# Designing a minibinder for a cold-shock protein

How does a small helical protein take hold of a surface where aromatic rings lie beside positive charges? The rings offer broad, greasy faces to cover, while nearby lysines, arginine and backbone groups need polar partners if they are to give up their water. This is the problem posed by our target, an alphaproteobacterial member of the cold-shock DNA-binding protein family.

Target sequence: MRHAAEVEGNAATLAVGLEVMVTATVKWFNPTKGFGFVTMSDGTPDAFLHISTIEPLGFRNLPQGAVVECEIGDGPRGLQVKTVLAVRNAETDTSGAEAEGTVKFFNTAKGFGFVVPDSGGPDVFVHARTLQQHGVAELQQGQRVRLVMANGPKGLQAVDVIPL

The starting binder has 74 residues: SSEEEYIEEVAREAIEFLVDLILKAGGGPPEDLTLEQFIDFMKFIFRENGIDPEKVRDRYERWYERFKEVYRAR

Backbone model:
């Protein structure tokens, strides 16, 4: 035991709101009302999901079927998501298309590169002009970024790139 | 009966909580929460309160109408 006071405080917190790490699936989410539910495959009851738990990761909505890695525990009205740690199979909020990804390459001499989105799908084209317009000096292979995307004449392209 | 009074009190409190929750999130028309989503919320509440959600399946539409009334009154 590390500390009697901390253990007692932690034990009281754990007794009231036991938190466990799970992989859950979004049953539905209502972005205008700010809540939804997740399901677990192991027979655990559905857990309440509030928009405040996904906003820190840049989401205002999650589609049905998105996969969340999260901490769940007892809340005052039932089981609820306490913390969302990661989201898979989802796009970011409903205003503009956002995604997280990894820089595949960036050729400075030619002024372009590509990003592999975490969600899958086509690689996203990045032009040097977009980096310059948003104050990003350069990208490195393997660098983590957040993208704002749009369809362009030759496929998906970044309209903003934010280093993570 | 006292069981029926309990069920209706739980439903009333759940509706009040739901309205408060939604208004903090920005509001909008109450119909944006669908009947099916409302039912899932009510079942979640009833399970925590020891009420079999299927025992009351014929009441969810009335409670949804009540939710919309309470929401609009605020």

Every structure here is a model, and every gain, loss or neutral effect is a computed estimate, not a measurement.

The target's strands present Trp28, Phe35, Phe37 and Phe48, along with Lys27, Asn30 and His50, while its loops supply Lys33 and Arg77. The binder meets them with two helices and the connecting loop. Each round makes one substitution in the parent, meaning the best design so far.

## F44A

What happens when the binder's Phe44 becomes alanine? The substitution is computed to be unfavorable.

From helix 2, the phenyl ring lies against the target's Phe37, Phe48, Arg77, Gly78 and Leu79. Alanine reaches only Phe37, so it probably leaves uncovered a patch that spans the aromatic strands and the Arg77 loop. The starting design remains the parent.

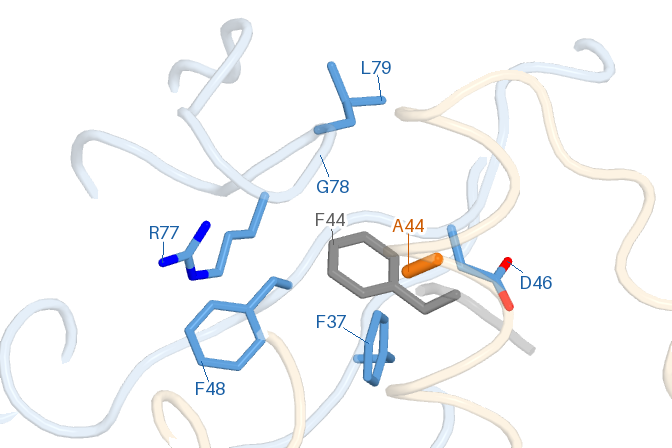
F44A, with the old side chain in gray, the new one in orange, and target residues including Phe37, Phe48 and Arg77 in blue. Throughout, dashed lines are the polar contacts of just the one model drawn; only those that persist from model to model count as bonds in the text.

## P30Q

How does glutamine fare in place of the binder's Pro30? It brings a large predicted loss.

This loop proline only grazes the target's Lys33, yet the variant cannot be placed reliably on the target. So light a contact hardly explains that. Proline restricts backbone rotation, and may hold the neighboring residues in position for their hydrogen bonds.

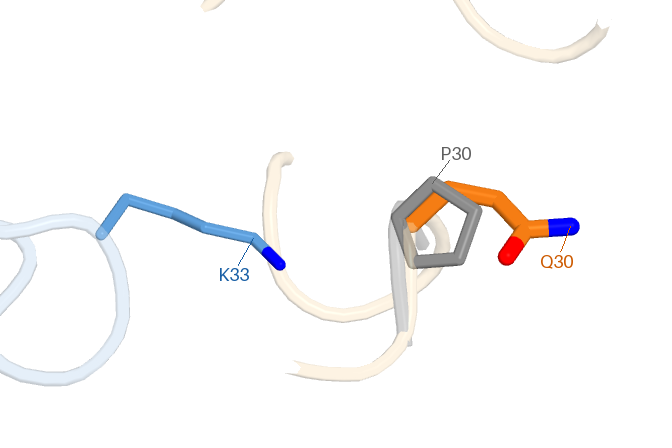
P30Q beside the target's Lys33.

## D40W

What does tryptophan do at the binder's Asp40? The modelled interface deteriorates sharply.

In helix 2, Asp40 forms a salt bridge with the target's Lys27, hydrogen-bonds to its Trp28, and rests against Trp28 and Phe37. With tryptophan, no dependable binding arrangement emerges. Despite the aromatic neighbors, this spot seems to need a compact carboxylate, and an indole is both bulky and uncharged.

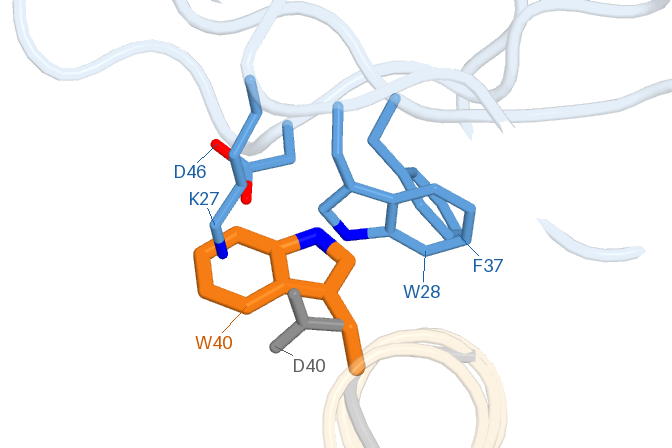
D40W laid onto the parent's pose, with the target's Lys27, Trp28 and Phe37.

## F17H

And if the binder's Phe17 becomes histidine? This is predicted to boost binding.

Phe17, in helix 1, leans against the target's Arg77. Histidine keeps that contact and adds a hydrogen bond to the same residue. A flat ring that also carries nitrogens plausibly suits arginine's flat, polar end. The F17H design becomes the parent.

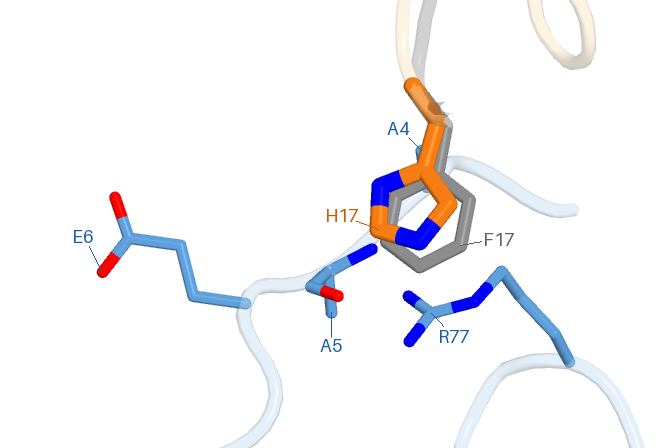
F17H with the target's Arg77, Ala4, Ala5 and Glu6.

## I22M

How does methionine compare with the binder's Ile22? The variant scores far below the parent.

Ile22 extends from helix 1 to the target's Lys33 and Phe35. Methionine is also hydrophobic, but leaves the binder's placement uncertain. The short, branched shape of isoleucine may fill this space in a way that a flexible, unbranched chain cannot.

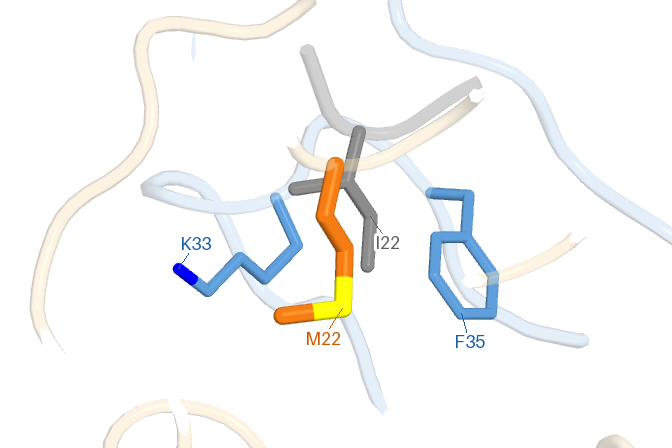
I22M near the target's Lys33 and Phe35.

## E48M

What follows from methionine at the binder's Glu48? It is computed to be strongly unfavorable.

Both side chains reach from helix 2 to the target's Arg77 and Gly78, so the contacts do not explain the difference. One possibility is that this stretch of the target, with its charge and backbone groups, prefers a polar neighbor.

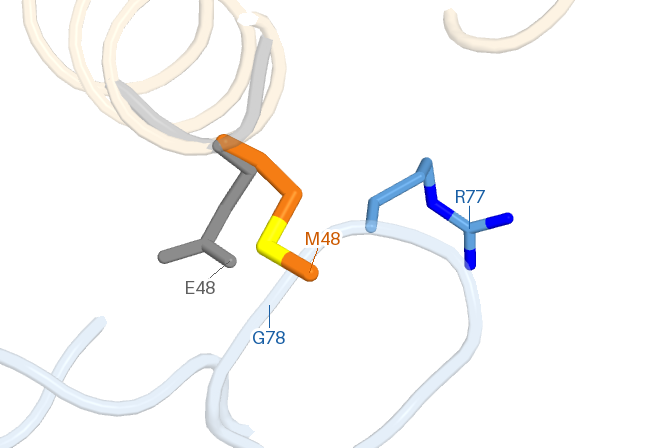
E48M with the target's Arg77 and Gly78, the parent laid onto the variant's pose.

## P29S

Suppose the binder's Pro29 becomes serine: which way does the prediction move? The modelled interface deteriorates.

Serine keeps this loop position's backbone hydrogen bond to the target's Lys33, but the binder's Gly28 loses its own. New contacts appear, from the binder's Ala25 to that lysine and from its Asp32 to the target's Thr32. The loop apparently settles differently without proline, and the new contacts do not compensate.

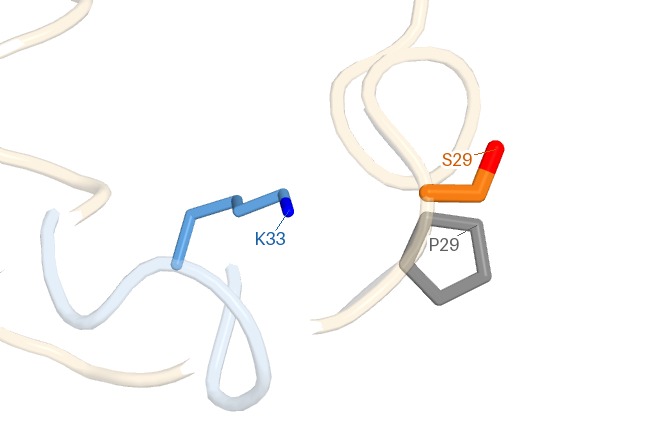
P29S beside the target's Lys33.

## N49D

What comes of exchanging the binder's Asn49 for aspartate? The result is a large predicted loss.

Asn49, in helix 2, makes no persistent contact with the target, yet the variant has no trustworthy docked position. The contacts offer no explanation. A new negative charge near the end of a helix might disturb the binder's own structure.

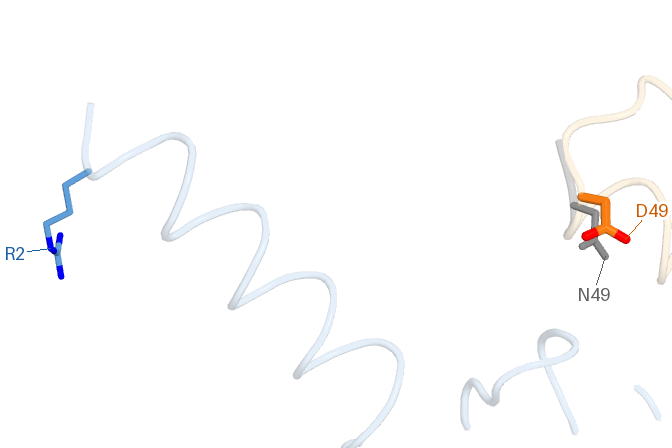
N49D with the target's Arg2.

## I22Q

Now consider glutamine at the binder's Ile22: how does it do? It is predicted to diminish binding greatly.

Where isoleucine sits against the target's Lys33 and Phe35, glutamine yields no reliable complex. A polar amide is presumably a poor cover for a phenyl ring. Since methionine also fares badly, the position seems to ask for isoleucine's shape as well as its hydrophobicity.

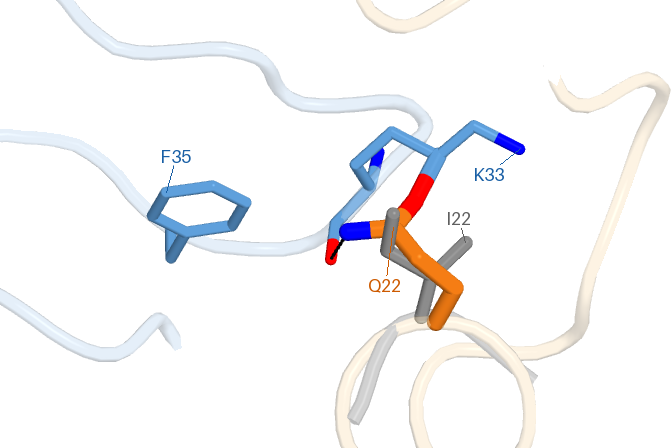
I22Q near the target's Lys33 and Phe35.

## F44I

Where does isoleucine at the binder's Phe44 leave the design? It scores far below the parent.

The ring's spread from the target's Phe37 and Phe48 to Leu79 gives way to an uncertain placement of the whole binder. Alanine's predicted loss is milder, so size alone is not the explanation. Isoleucine lacks an aromatic face, and its branching near the backbone may also fit awkwardly.

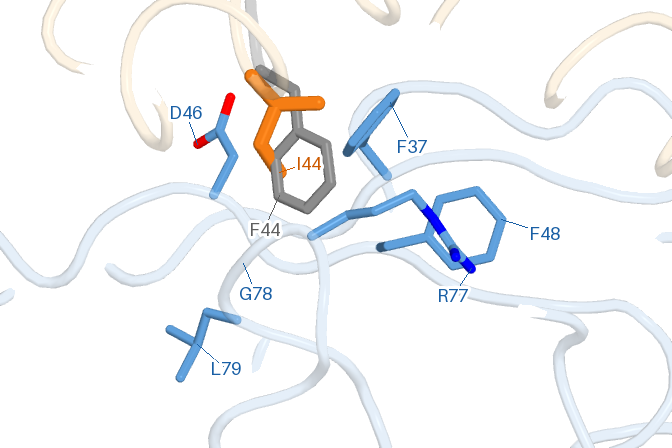
F44I laid onto the parent's pose, with target residues including Phe37, Phe48, Arg77 and Leu79.

## K24H

What about histidine for the binder's Lys24? The modelled interface deteriorates markedly.

Neither residue keeps up a contact with the target from this position in helix 1, so direct interactions cannot account for the result. Lysine's charge or its greater tendency to form a helix may matter.

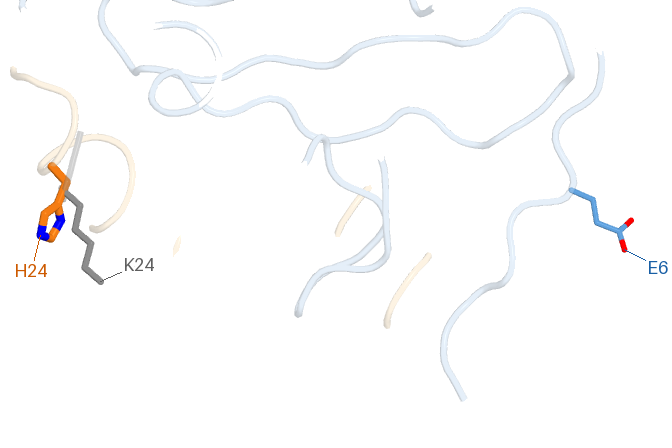
K24H with the target's Glu6.

## F44W

How does the design respond when the binder's Phe44 becomes tryptophan? There is a predicted gain.

The indole retains the contacts with the target's Phe37, Phe48, Arg77, Gly78 and Leu79, and adds a hydrogen bond to the Leu79 backbone. Elsewhere, the binder's Leu21 loses touch with the target's His50. Taken with alanine and isoleucine, this suggests that the patch suits a broad aromatic face, especially one with an NH to donate. The parent now carries F17H/F44W.

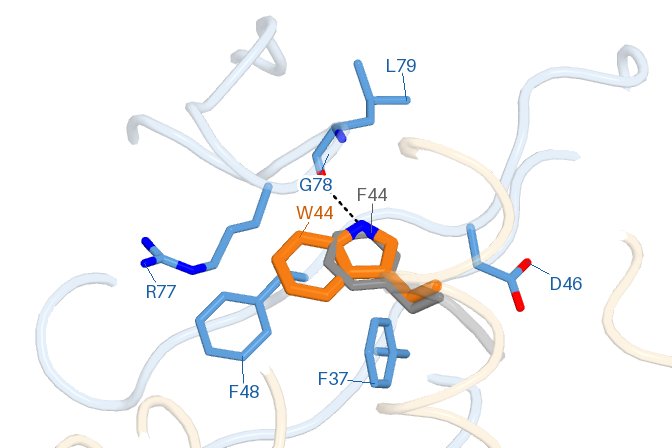
F44W among the target's Phe37, Asp46, Phe48, Arg77, Gly78 and Leu79.

## L33D

What is the effect of aspartate at the binder's Leu33? It is predicted to diminish binding severely.

This loop leucine nestles against the target's Lys33 and Phe35, whereas the aspartate variant finds no convincing position. A carboxylate might pair with lysine, but it would also sit beside a phenyl ring, and the lost hydrophobic cover likely matters more.

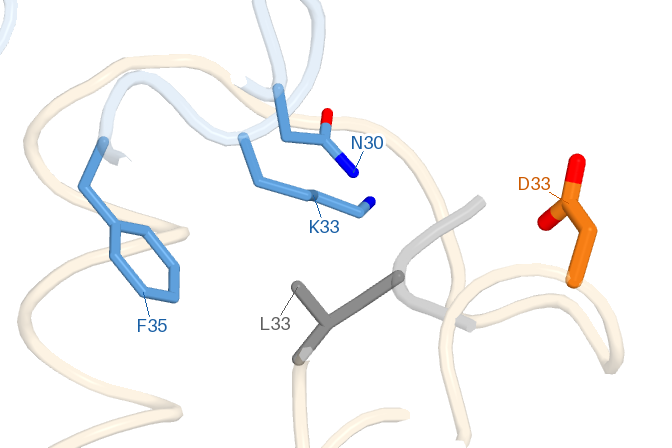
L33D laid onto the parent's pose, with the target's Asn30, Lys33 and Phe35.

## D40E

How does glutamate serve in place of the binder's Asp40? The substitution is computed to be highly unfavorable.

The charge is the same and the chain is only one methylene longer, yet the complex becomes uncertain. Aspartate's length probably lets it engage the target's Lys27 and Trp28 together. Both glutamate and tryptophan point to a tight geometric requirement.

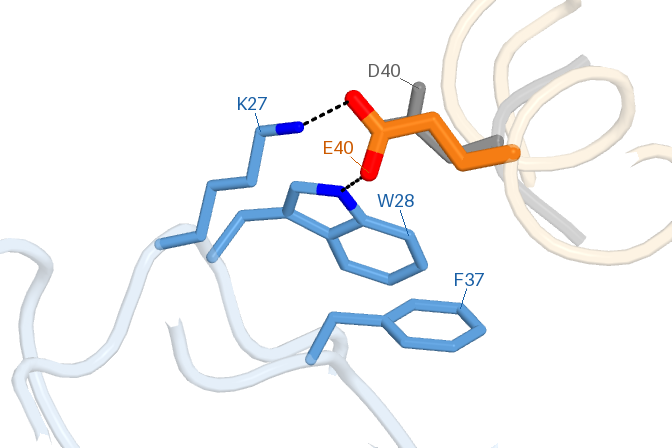
D40E with the target's Lys27, Trp28 and Phe37.

## E48N

What happens with asparagine at the binder's Glu48? The modelled interface improves.

Asparagine stays against the target's Arg77 and Gly78 and adds a hydrogen bond to the Arg77 backbone. Negative charge is evidently dispensable, even beside arginine. A short amide seems well matched to this backbone, offering a polar interaction that methionine cannot. The parent becomes F17H/F44W/E48N.

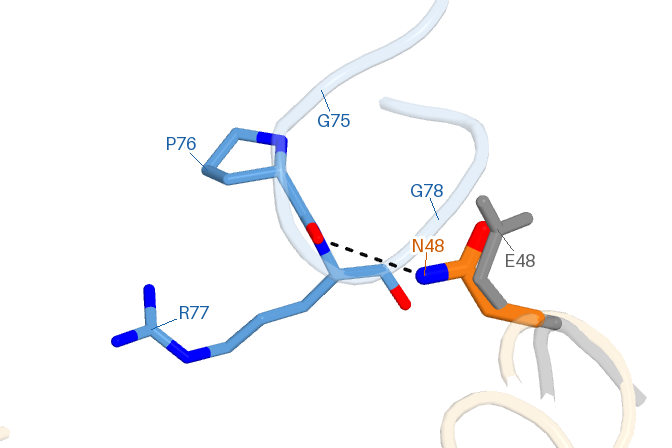
E48N beside the target's Gly75, Pro76, Arg77 and Gly78.

## L33I

What if the binder's Leu33 becomes its isomer, isoleucine? The variant scores below the parent.

Isoleucine still touches the target's Lys33 and Phe35, but its surroundings shift. The binder's Ala25 now meets the target's Lys33, and its Asp32 forms a salt bridge there, while its Gly28 loses a backbone hydrogen bond to that lysine. The binder's Ile22 also parts from the target's Phe35, and its Phe41 from the target's Phe48. Moving the branch point seems to loosen the fit over the rings.

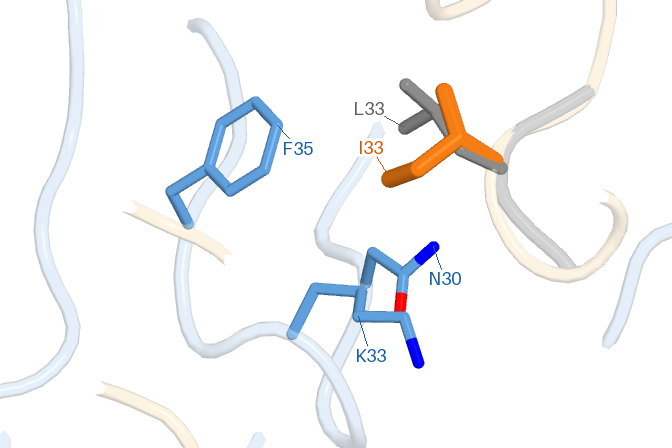
L33I with the target's Asn30, Lys33 and Phe35, the parent laid onto the variant's pose.

## L33A

How does alanine fare at the binder's Leu33? It gives a large predicted loss.

Without leucine against the target's Lys33 and Phe35, the binder has no well-defined placement. A methyl group is probably too small to cover them. Across aspartate, isoleucine and alanine, hydrophobic bulk appears most important, with leucine's shape refining the fit.

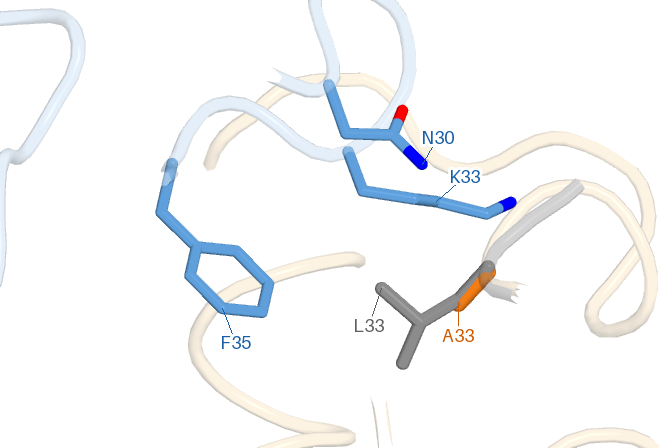
L33A laid onto the parent's pose, with the target's Asn30, Lys33 and Phe35.

## The resulting design

The best design is F17H/F44W/E48N, which scores far above the start and has a confidently predicted interface.

Its sequence is: SSEEEYIEEVAREAIEHLVDLILKAGGGPPEDLTLEQFIDFMKWIFRNNGIDPEKVRDRYERWYERFKEVYRAR

Each retained substitution adds a hydrogen bond to the target's Arg77–Leu79 stretch in its own round. In the final model, those from the binder's Trp44 and Asn48 persist, while its His17 touches Arg77 without one, so that bond is a less certain explanation. The binder's Leu21 is again in contact with the target's His50.

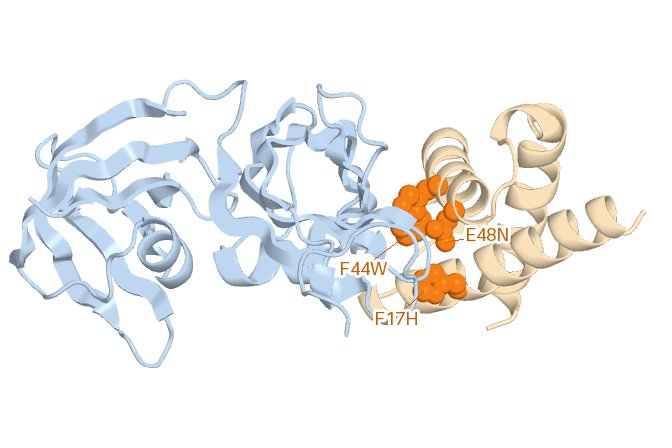
The whole final complex, with the target in pale blue, the binder in pale orange, and the side chains that differ from the start as orange spheres.

## What does this target want from a binder?

The predictions favor closely fitted hydrophobic cover for the target's rings. On the binder, that means tryptophan at 44 over the target's Phe37 and Phe48, and isoleucine at 22 and leucine at 33 against its Phe35. The binder's Leu18, Leu21 and Phe41 complete this cover, though they are not varied here.

Around it, the predictions favor precisely placed polar groups. The binder's Asp40 serves the target's Lys27 and Trp28, while its His17 and Asn48 suit the target's Arg77. The binder's Gln37 and the backbone of its Asp32 hydrogen-bond to the target's Asn30. Its loop backbone from Gly27 to Pro29 holds the target's Lys33, and the prolines at 29 and 30 are best kept.

The models disfavor aliphatic residues at binder position 44, methionine at 48, and small or charged residues at 33. Even conservative changes such as D40E, I22M and L33I bring predicted losses, as do K24H and N49D, where the original residues have no steady contact with the target. The predicted gains come from keeping existing contacts while offering a hydrogen-bonding group to the target's Arg77–Leu79 stretch.